Student: What is the target?

Tutor: It is a peptidase propeptide and YPEB domain-containing protein from Pseudobutyrivibrio, possibly just one domain of it. The binder is a nanobody.

Student: I have the starting sequences, each numbered sequentially rather than by an antibody scheme.

Target: MKNNFASTFTSFNSLFANMVNRITEEKALRIVLSNLGYSEEEIQYSSVRGTTGEKVYDVKVIADGEAYYYTIDMTTGKCSLKNIVFA

Nanobody: QVQLQESGGGLVQAGDSLRLSCAASGRTSGISVMGWFRQAPGKEREFVAASSRVNLYADSVKGRFTISRNNAKNTVYLQMNSLKPEDTAVYYCVAAERRRSGAVTPPEAYDYWGQGTQVTVSS

Computed backbone of the complex, before any changes:
Amino acid sequence: MKNNFASTFTSFNSLFANMVNRITEEKALRIVLSNLGYSEEEIQYSSVRGTTGEKVYDVKVIADGEAYYYTIDMTTGKCSLKNIVFA
Amino acid sequence: QVQLQESGGGLVQAGDSLRLSCAASGRTSGISVMGWFRQAPGKEREFVAASSRVNLYADSVKGRFTISRNNAKNTVYLQMNSLKPEDTAVYYCVAAERRRSGAVTPPEAYDYWGQGTQVTVSS
């Protein structure tokens, strides 16, 4: 008979480790602002979106009449610019 | 009006590097973004890179190509490393005015186009 405690404990530990190792939305935004060279006071709008099933945050920043679209790896913080849109 | 002049194209071997240059002249004060497109025979124009406050690259060239600008000279450069036969194309310098709206990746975003410079990468 399989040990249900060991299986449940392993699943819980994996979920907990993912939650603990995931960078915050606030840190994701700070990474993007650092990449752009903006302070928080210089931007007109920002949003950070991420779902449990995805591996990246989608980050949008509007400053100086331009919209910048990034993805940030939820675990590593790898910063990738995906698009620039003039407003 | 703005005129764009590319230079630096040529024939190279796979794995080689090339550096393209593009100088803008004329009424350049309104230019907010400069960049590069390419067109291989029988294919549509493809976004390569754009430079504004930050640099945007097509996924196919990211990590191999580097765009840079010298704003004092109104010149944009494309450093192309680790060239592949798939990079063979005519490379066009492009520029857009600040008043433009929309994304920077479609070719319709750009007001000004150079004549193009041929890059050929043999295997």

Where do they meet?

Tutor: The nanobody's CDR2 lies against target Leu36 at a helix end, the following loop through Tyr38, and strand residues Tyr68 and Leu81 to Asn83. CDR3 makes backbone hydrogen bonds with target Ile84 and Phe86. Every structure and outcome here is computed, and none comes from an assay.

Student: Does changing binder Arg53 to Ser and Val104 to Met compromise recognition?

Tutor: Yes, predicted recognition is severely compromised. In CDR2, Arg53 hydrogen-bonds to target Tyr38 and the backbone of Leu36 and Gly37, while Val104 in CDR3 packs against target Ile84 and Phe86. The mutant has no reliable pose. Serine is probably too short to replace arginine, but either change could be responsible.

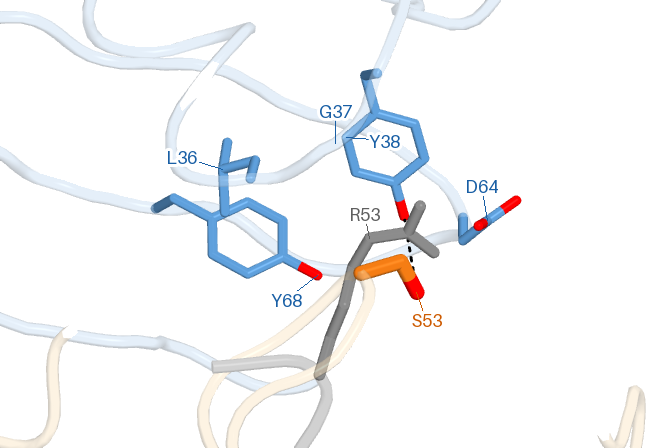
Binder Arg53 to Ser near target Leu36, Gly37 and Tyr38, with the old side chain gray, the new one orange and the target blue. These views use one predicted model apiece and draw its polar contacts as dashes; some don't hold up in repeat predictions, and the text doesn't count them.

Student: How do Ser101 to Arg and Val104 to Ile, both in CDR3, affect affinity?

Tutor: Predicted affinity increases, making this the incumbent, our best design so far. Arg101 only grazes target Phe86, much as serine does. Ile104 keeps the backbone bond to target Ile84 and the packing on Ile84 and Phe86, and binder Arg99 now meets Phe86. Isoleucine may fill that hydrophobic patch better, though this pair cannot apportion credit.

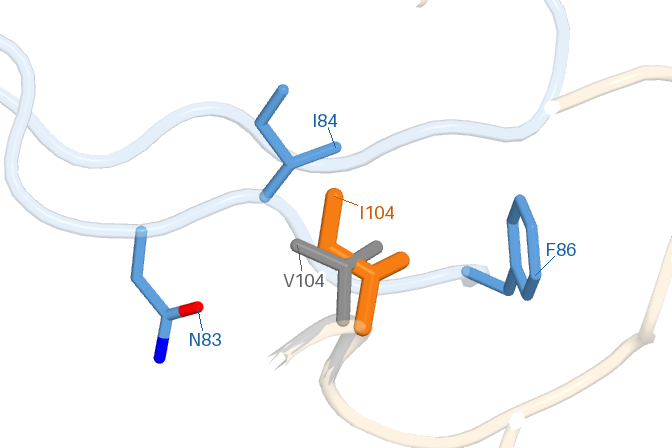
Binder Val104 to Ile beside target Asn83, Ile84 and Phe86.

Student: Would Ala103 to Ser bind better or worse than the incumbent?

Tutor: Better, in the prediction, so it is carried forward. Alanine merely brushes target Asn83 to Val85, whereas serine hydrogen-bonds to Asn83. That small polar addition plausibly outweighs Arg99 losing its contact with Phe86.

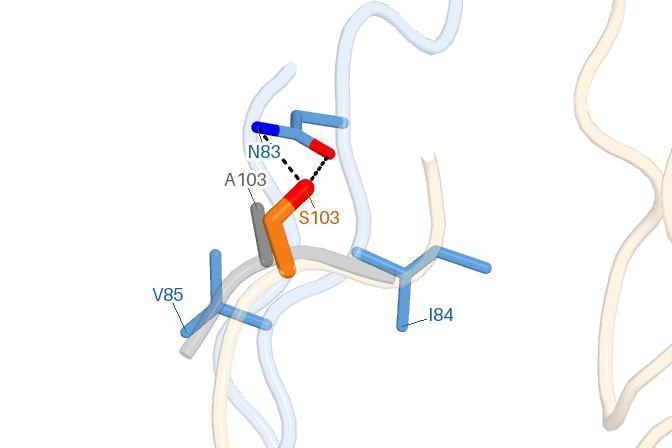
Binder Ala103 to Ser beside target Asn83, Ile84 and Val85.

Student: Might Val33 to Ser with Arg98 to Phe bind more poorly?

Tutor: Yes, poorer binding is expected. Val33 in CDR1 packs against target Phe86, and serine gives that up. Neither residue at CDR3 position 98 holds a steady target contact here. Although Arg99 returns to Phe86, losing valine's hydrophobic surface is a plausible cause, inseparable from the other change.

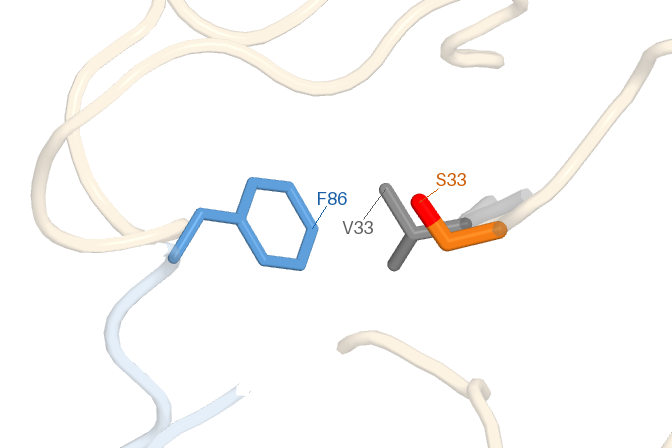
Binder Val33 to Ser near target Phe86.

Student: I only want changes that improve binding. Does Arg101 to Leu qualify?

Tutor: It doesn't; predicted binding goes down. Arginine skims target Phe86 and Ala87, while leucine packs on Ala87. The contacts don't explain the loss, though a polar residue may suit this position beside the target's chain end.

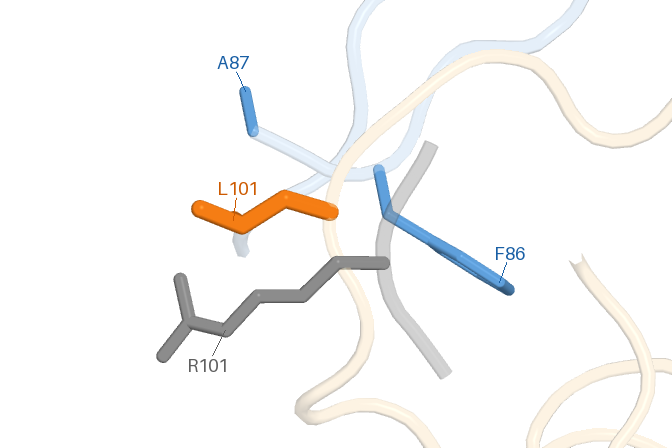
Binder Arg101 to Leu beside target Phe86 and Ala87.

Student: How would Gly102 to Arg alter engagement with the target?

Tutor: It weakens modelled engagement. The backbone bond to target Phe86 survives, binder Arg98 and Arg101 gain contacts with Phe86, and Arg53 forms a salt bridge with target Asp64. Those gains leave the drop unexplained; perhaps CDR3 needs glycine's backbone freedom here.

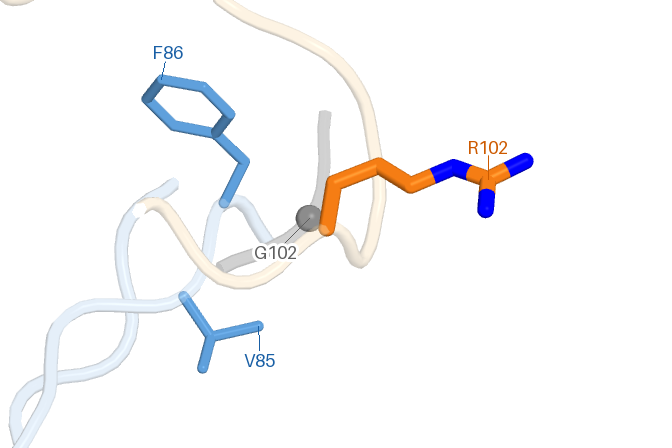
Binder Gly102 to Arg beside target Val85 and Phe86.

Student: Does Ala109 to Val in CDR3 compromise recognition?

Tutor: No, predicted recognition improves greatly, and this becomes the incumbent. Alanine has no lasting target contact, but valine reaches Phe86. Binder Ala96 also packs on that ring, and Arg98 settles against target Gly65 and Glu66. The larger hydrophobic group seems to help enclose Phe86 and organize the loop.

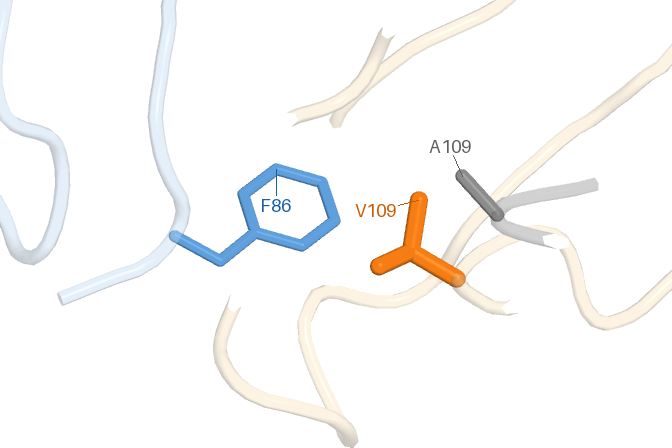
Binder Ala109 to Val beside target Phe86.

Student: What does returning Ile104 to Val do to affinity?

Tutor: Computed affinity falls sharply. Valine keeps the same contacts with target Ile84 and Phe86, and binder Arg100 gains one with Phe86. However, Arg98 loses its packing on target Gly65 and Glu66 and its salt bridge to Glu66. Isoleucine's extra carbon apparently supports the wider CDR3 arrangement.

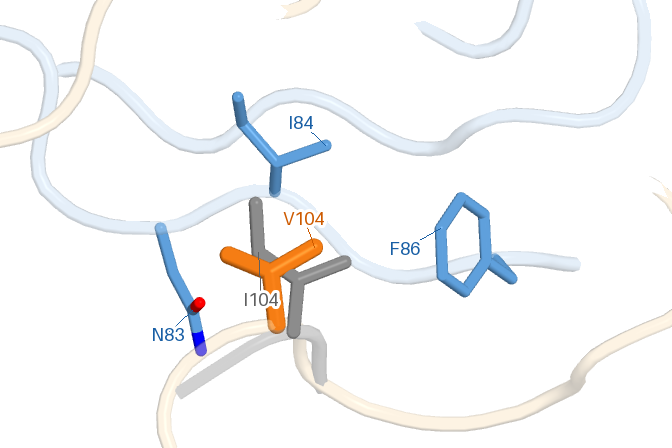
Binder Ile104 to Val beside target Asn83, Ile84 and Phe86.

Student: Would Arg53 to Ile with Thr105 to Asn bind better or worse?

Tutor: Far worse, by prediction. Ile53 packs on target Leu36, Tyr38 and Tyr68, but cannot make arginine's hydrogen bonds. CDR3 position 105 hardly touches target Asn83 either way, while Arg98 loses Gly65 and Arg101 loses Ala87. I suspect the missing hydrogen bonds, although neither change is isolated.

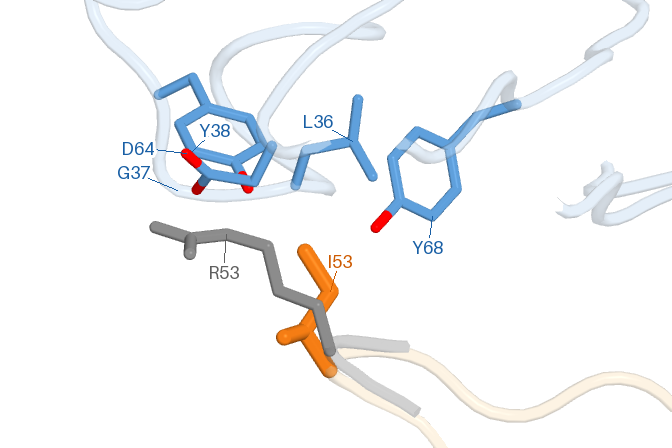
Binder Arg53 to Ile near target Leu36, Gly37, Tyr38 and Tyr68.

Student: Might Arg98 to Lys with Ile104 to Val bind more poorly?

Tutor: Yes, weaker binding is expected. Arg98 lies against target Gly65, Glu66 and Phe86 and pairs with Glu66's charge; lysine finds no steady partner. Val104 keeps its local contacts. Since valine alone already dislodges Arg98 and costs heavily, we cannot blame lysine.

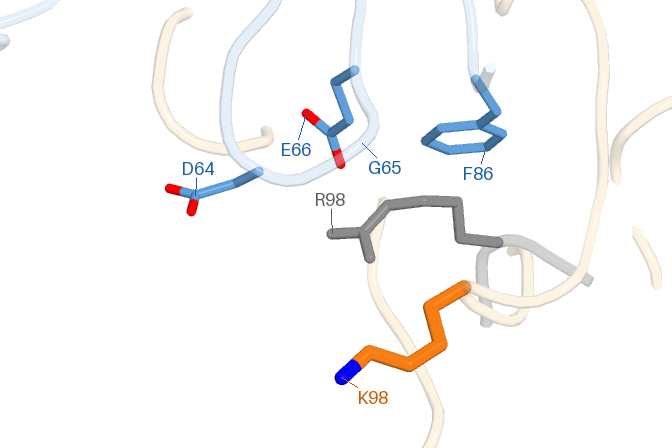
Binder Arg98 to Lys near target Gly65, Glu66 and Phe86.

Student: Does Ser52 to Tyr with Ile104 to Phe qualify as an improvement?

Tutor: It doesn't; predicted binding drops. Tyr52 in CDR2 retains serine's hydrogen bond to target Glu66 and adds packing on Glu66, Ile84 and Phe86, while Phe104 keeps isoleucine's contacts. Binder Asp59 and Lys62 gain polar links to target Lys82 and Leu81, respectively. But Ala96 leaves Phe86, and Arg98 stops packing on Gly65 and Glu66, so the rings may crowd CDR3.

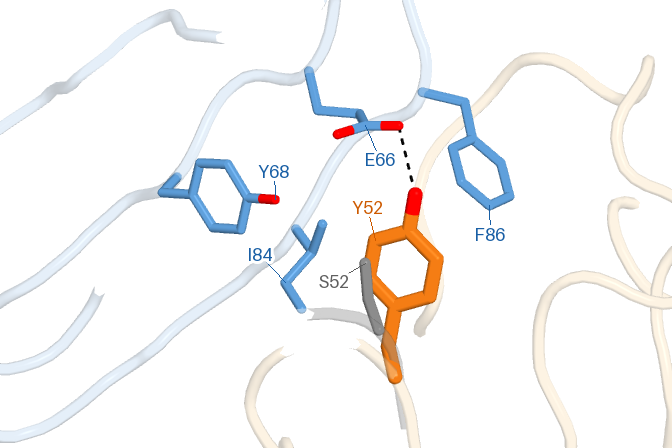
Binder Ser52 to Tyr among target Glu66, Tyr68, Ile84 and Phe86.

Student: How would Ser52 to Thr alter engagement?

Tutor: It greatly weakens predicted engagement. Threonine packs on target Ile84 but loses the hydrogen bond to Glu66, and the same Ala96 and Arg98 packing disappears. Its added methyl group may turn the hydroxyl away in a tight space.

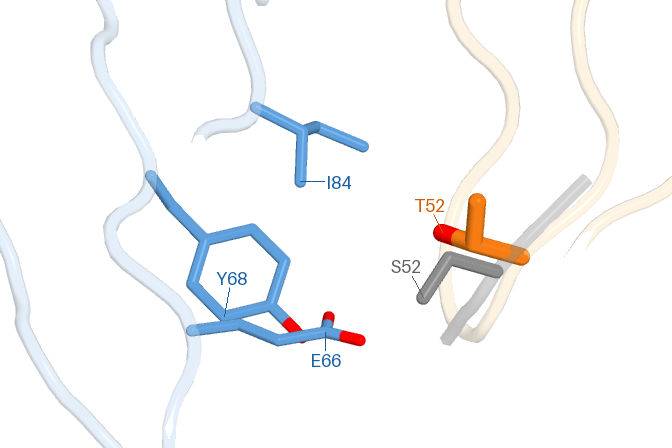
Binder Ser52 to Thr near target Glu66, Tyr68 and Ile84.

Student: Do Ser32 to Arg and Val33 to Asn, in CDR1, compromise recognition?

Tutor: Yes, modelled recognition suffers. Where serine just skims target Glu66 and Phe86, Arg32 forms a salt bridge with Glu66, hydrogen-bonds to Gly65's backbone and packs on Phe86. Asn33 still meets Phe86, and Arg100 joins it, but Arg98 loses Gly65 and Glu66. The arginines may compete for one site, or polar asparagine may suit the ring poorly.

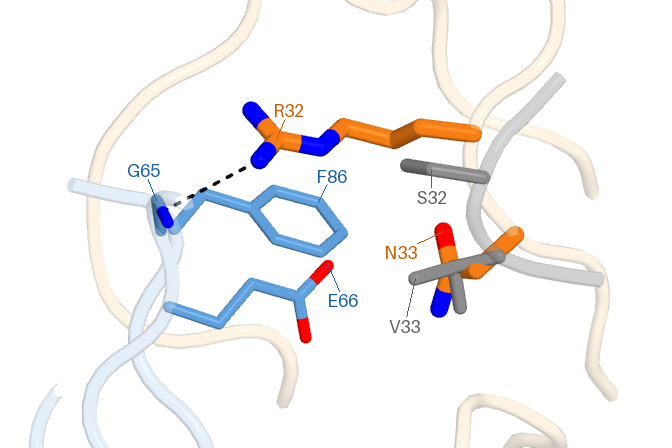
Binder Ser32 to Arg and Val33 to Asn near target Gly65, Glu66 and Phe86.

Student: What is the effect of Leu56 to Met on affinity?

Tutor: Predicted affinity decreases. This CDR2 leucine packs on target Leu81, Lys82 and Asn83; methionine trades Lys82 for Ile84. Binder Lys62 also no longer sits near the like-charged Lys82, which ought to help. Leucine's branched, less flexible shape may simply fit better.

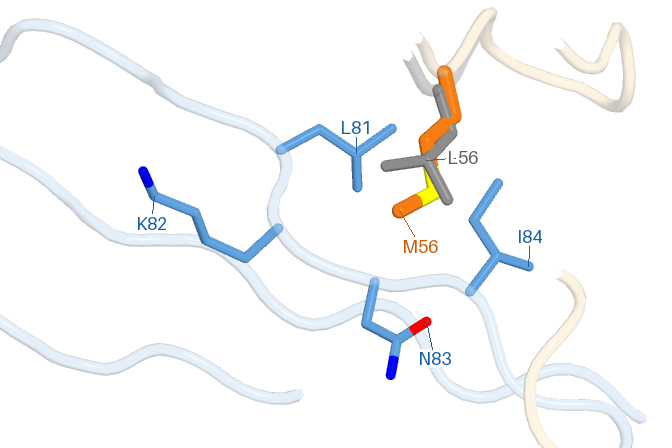
Binder Leu56 to Met along target Leu81, Lys82, Asn83 and Ile84.

Student: Would Ile104 to Phe alone bind better or worse?

Tutor: Worse than the incumbent, as predicted. The contacts with target Ile84 and Phe86 persist, and binder Leu56 gains Ile84, but Ser52 loses its hydrogen bond to Glu66. The ring may be too bulky, and it could account for the earlier loss alongside Tyr52.

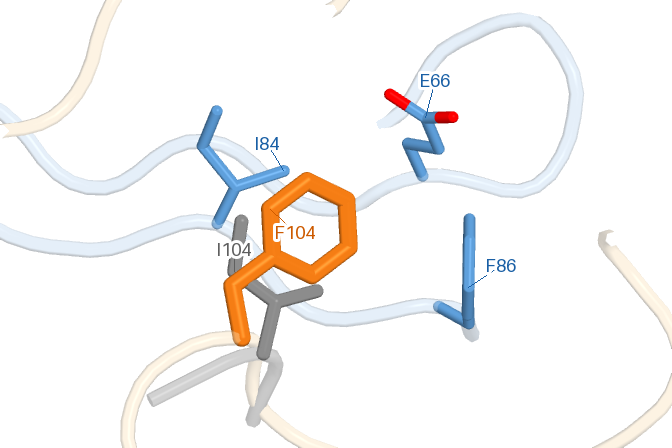
Binder Ile104 to Phe near target Glu66, Ile84 and Phe86.

Student: Might Leu56 to Phe with Gly102 to His bind more poorly?

Tutor: Yes, much poorer binding is expected. The incumbent has Leu56 lying along target Leu81 to Asn83 and Gly102 bonded to Phe86's backbone, but this mutant yields no trustworthy pose. Other replacements at both positions also fare worse, so either ring could be at fault.

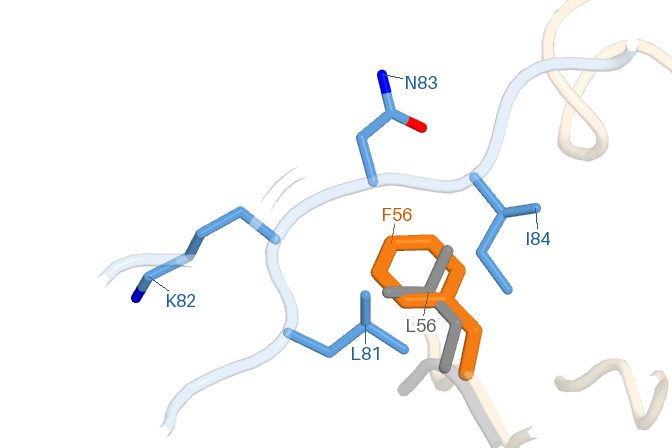
Binder Leu56 to Phe near target Leu81, Lys82, Asn83 and Ile84.

Student: Which design is best overall?

Tutor: The one carrying Ser101 to Arg, Ala103 to Ser, Val104 to Ile and Ala109 to Val, all in CDR3. It is predicted to bind far better than the start, with a confidently modelled interface.

Final nanobody: QVQLQESGGGLVQAGDSLRLSCAASGRTSGISVMGWFRQAPGKEREFVAASSRVNLYADSVKGRFTISRNNAKNTVYLQMNSLKPEDTAVYYCVAAERRRRGSITPPEVYDYWGQGTQVTVSS

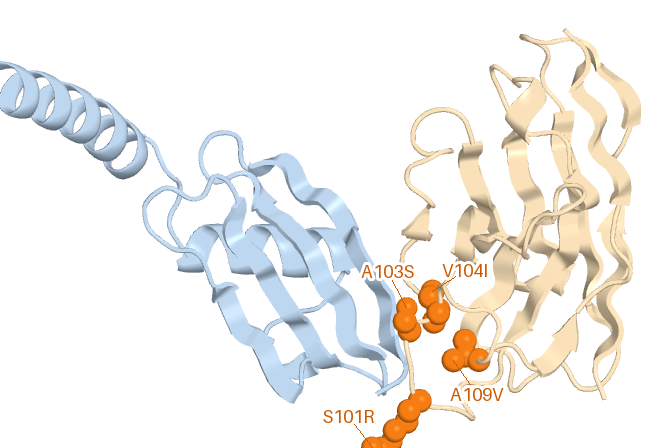
The final complex, with the target pale blue, the binder pale orange and side chains that differ from the start as orange spheres.

Student: So what does this target want from a binder?

Tutor: The predictions favor compact hydrophobic groups around target Ile84 and Phe86, from binder Val33, Ala96, Val109 and Ile104, which outperforms both smaller valine and larger phenylalanine. They favor backbone pairing with that strand through Gly102 and Ile104, a small hydroxyl at 103 for target Asn83, and arginine over leucine at 101.

In CDR2, the preferred design keeps Arg53 donating hydrogen bonds around target Leu36 to Tyr38, with Val54 and Leu56 packing on target Leu81. Target Glu66 takes a hydrogen bond from binder Ser52 and a salt bridge from Arg98.

The predictions argue against added bulk at 52 or 102, replacing Leu56, and changes that displace Arg98. A new contact is not enough, since several mutants gain one while losing others nearby.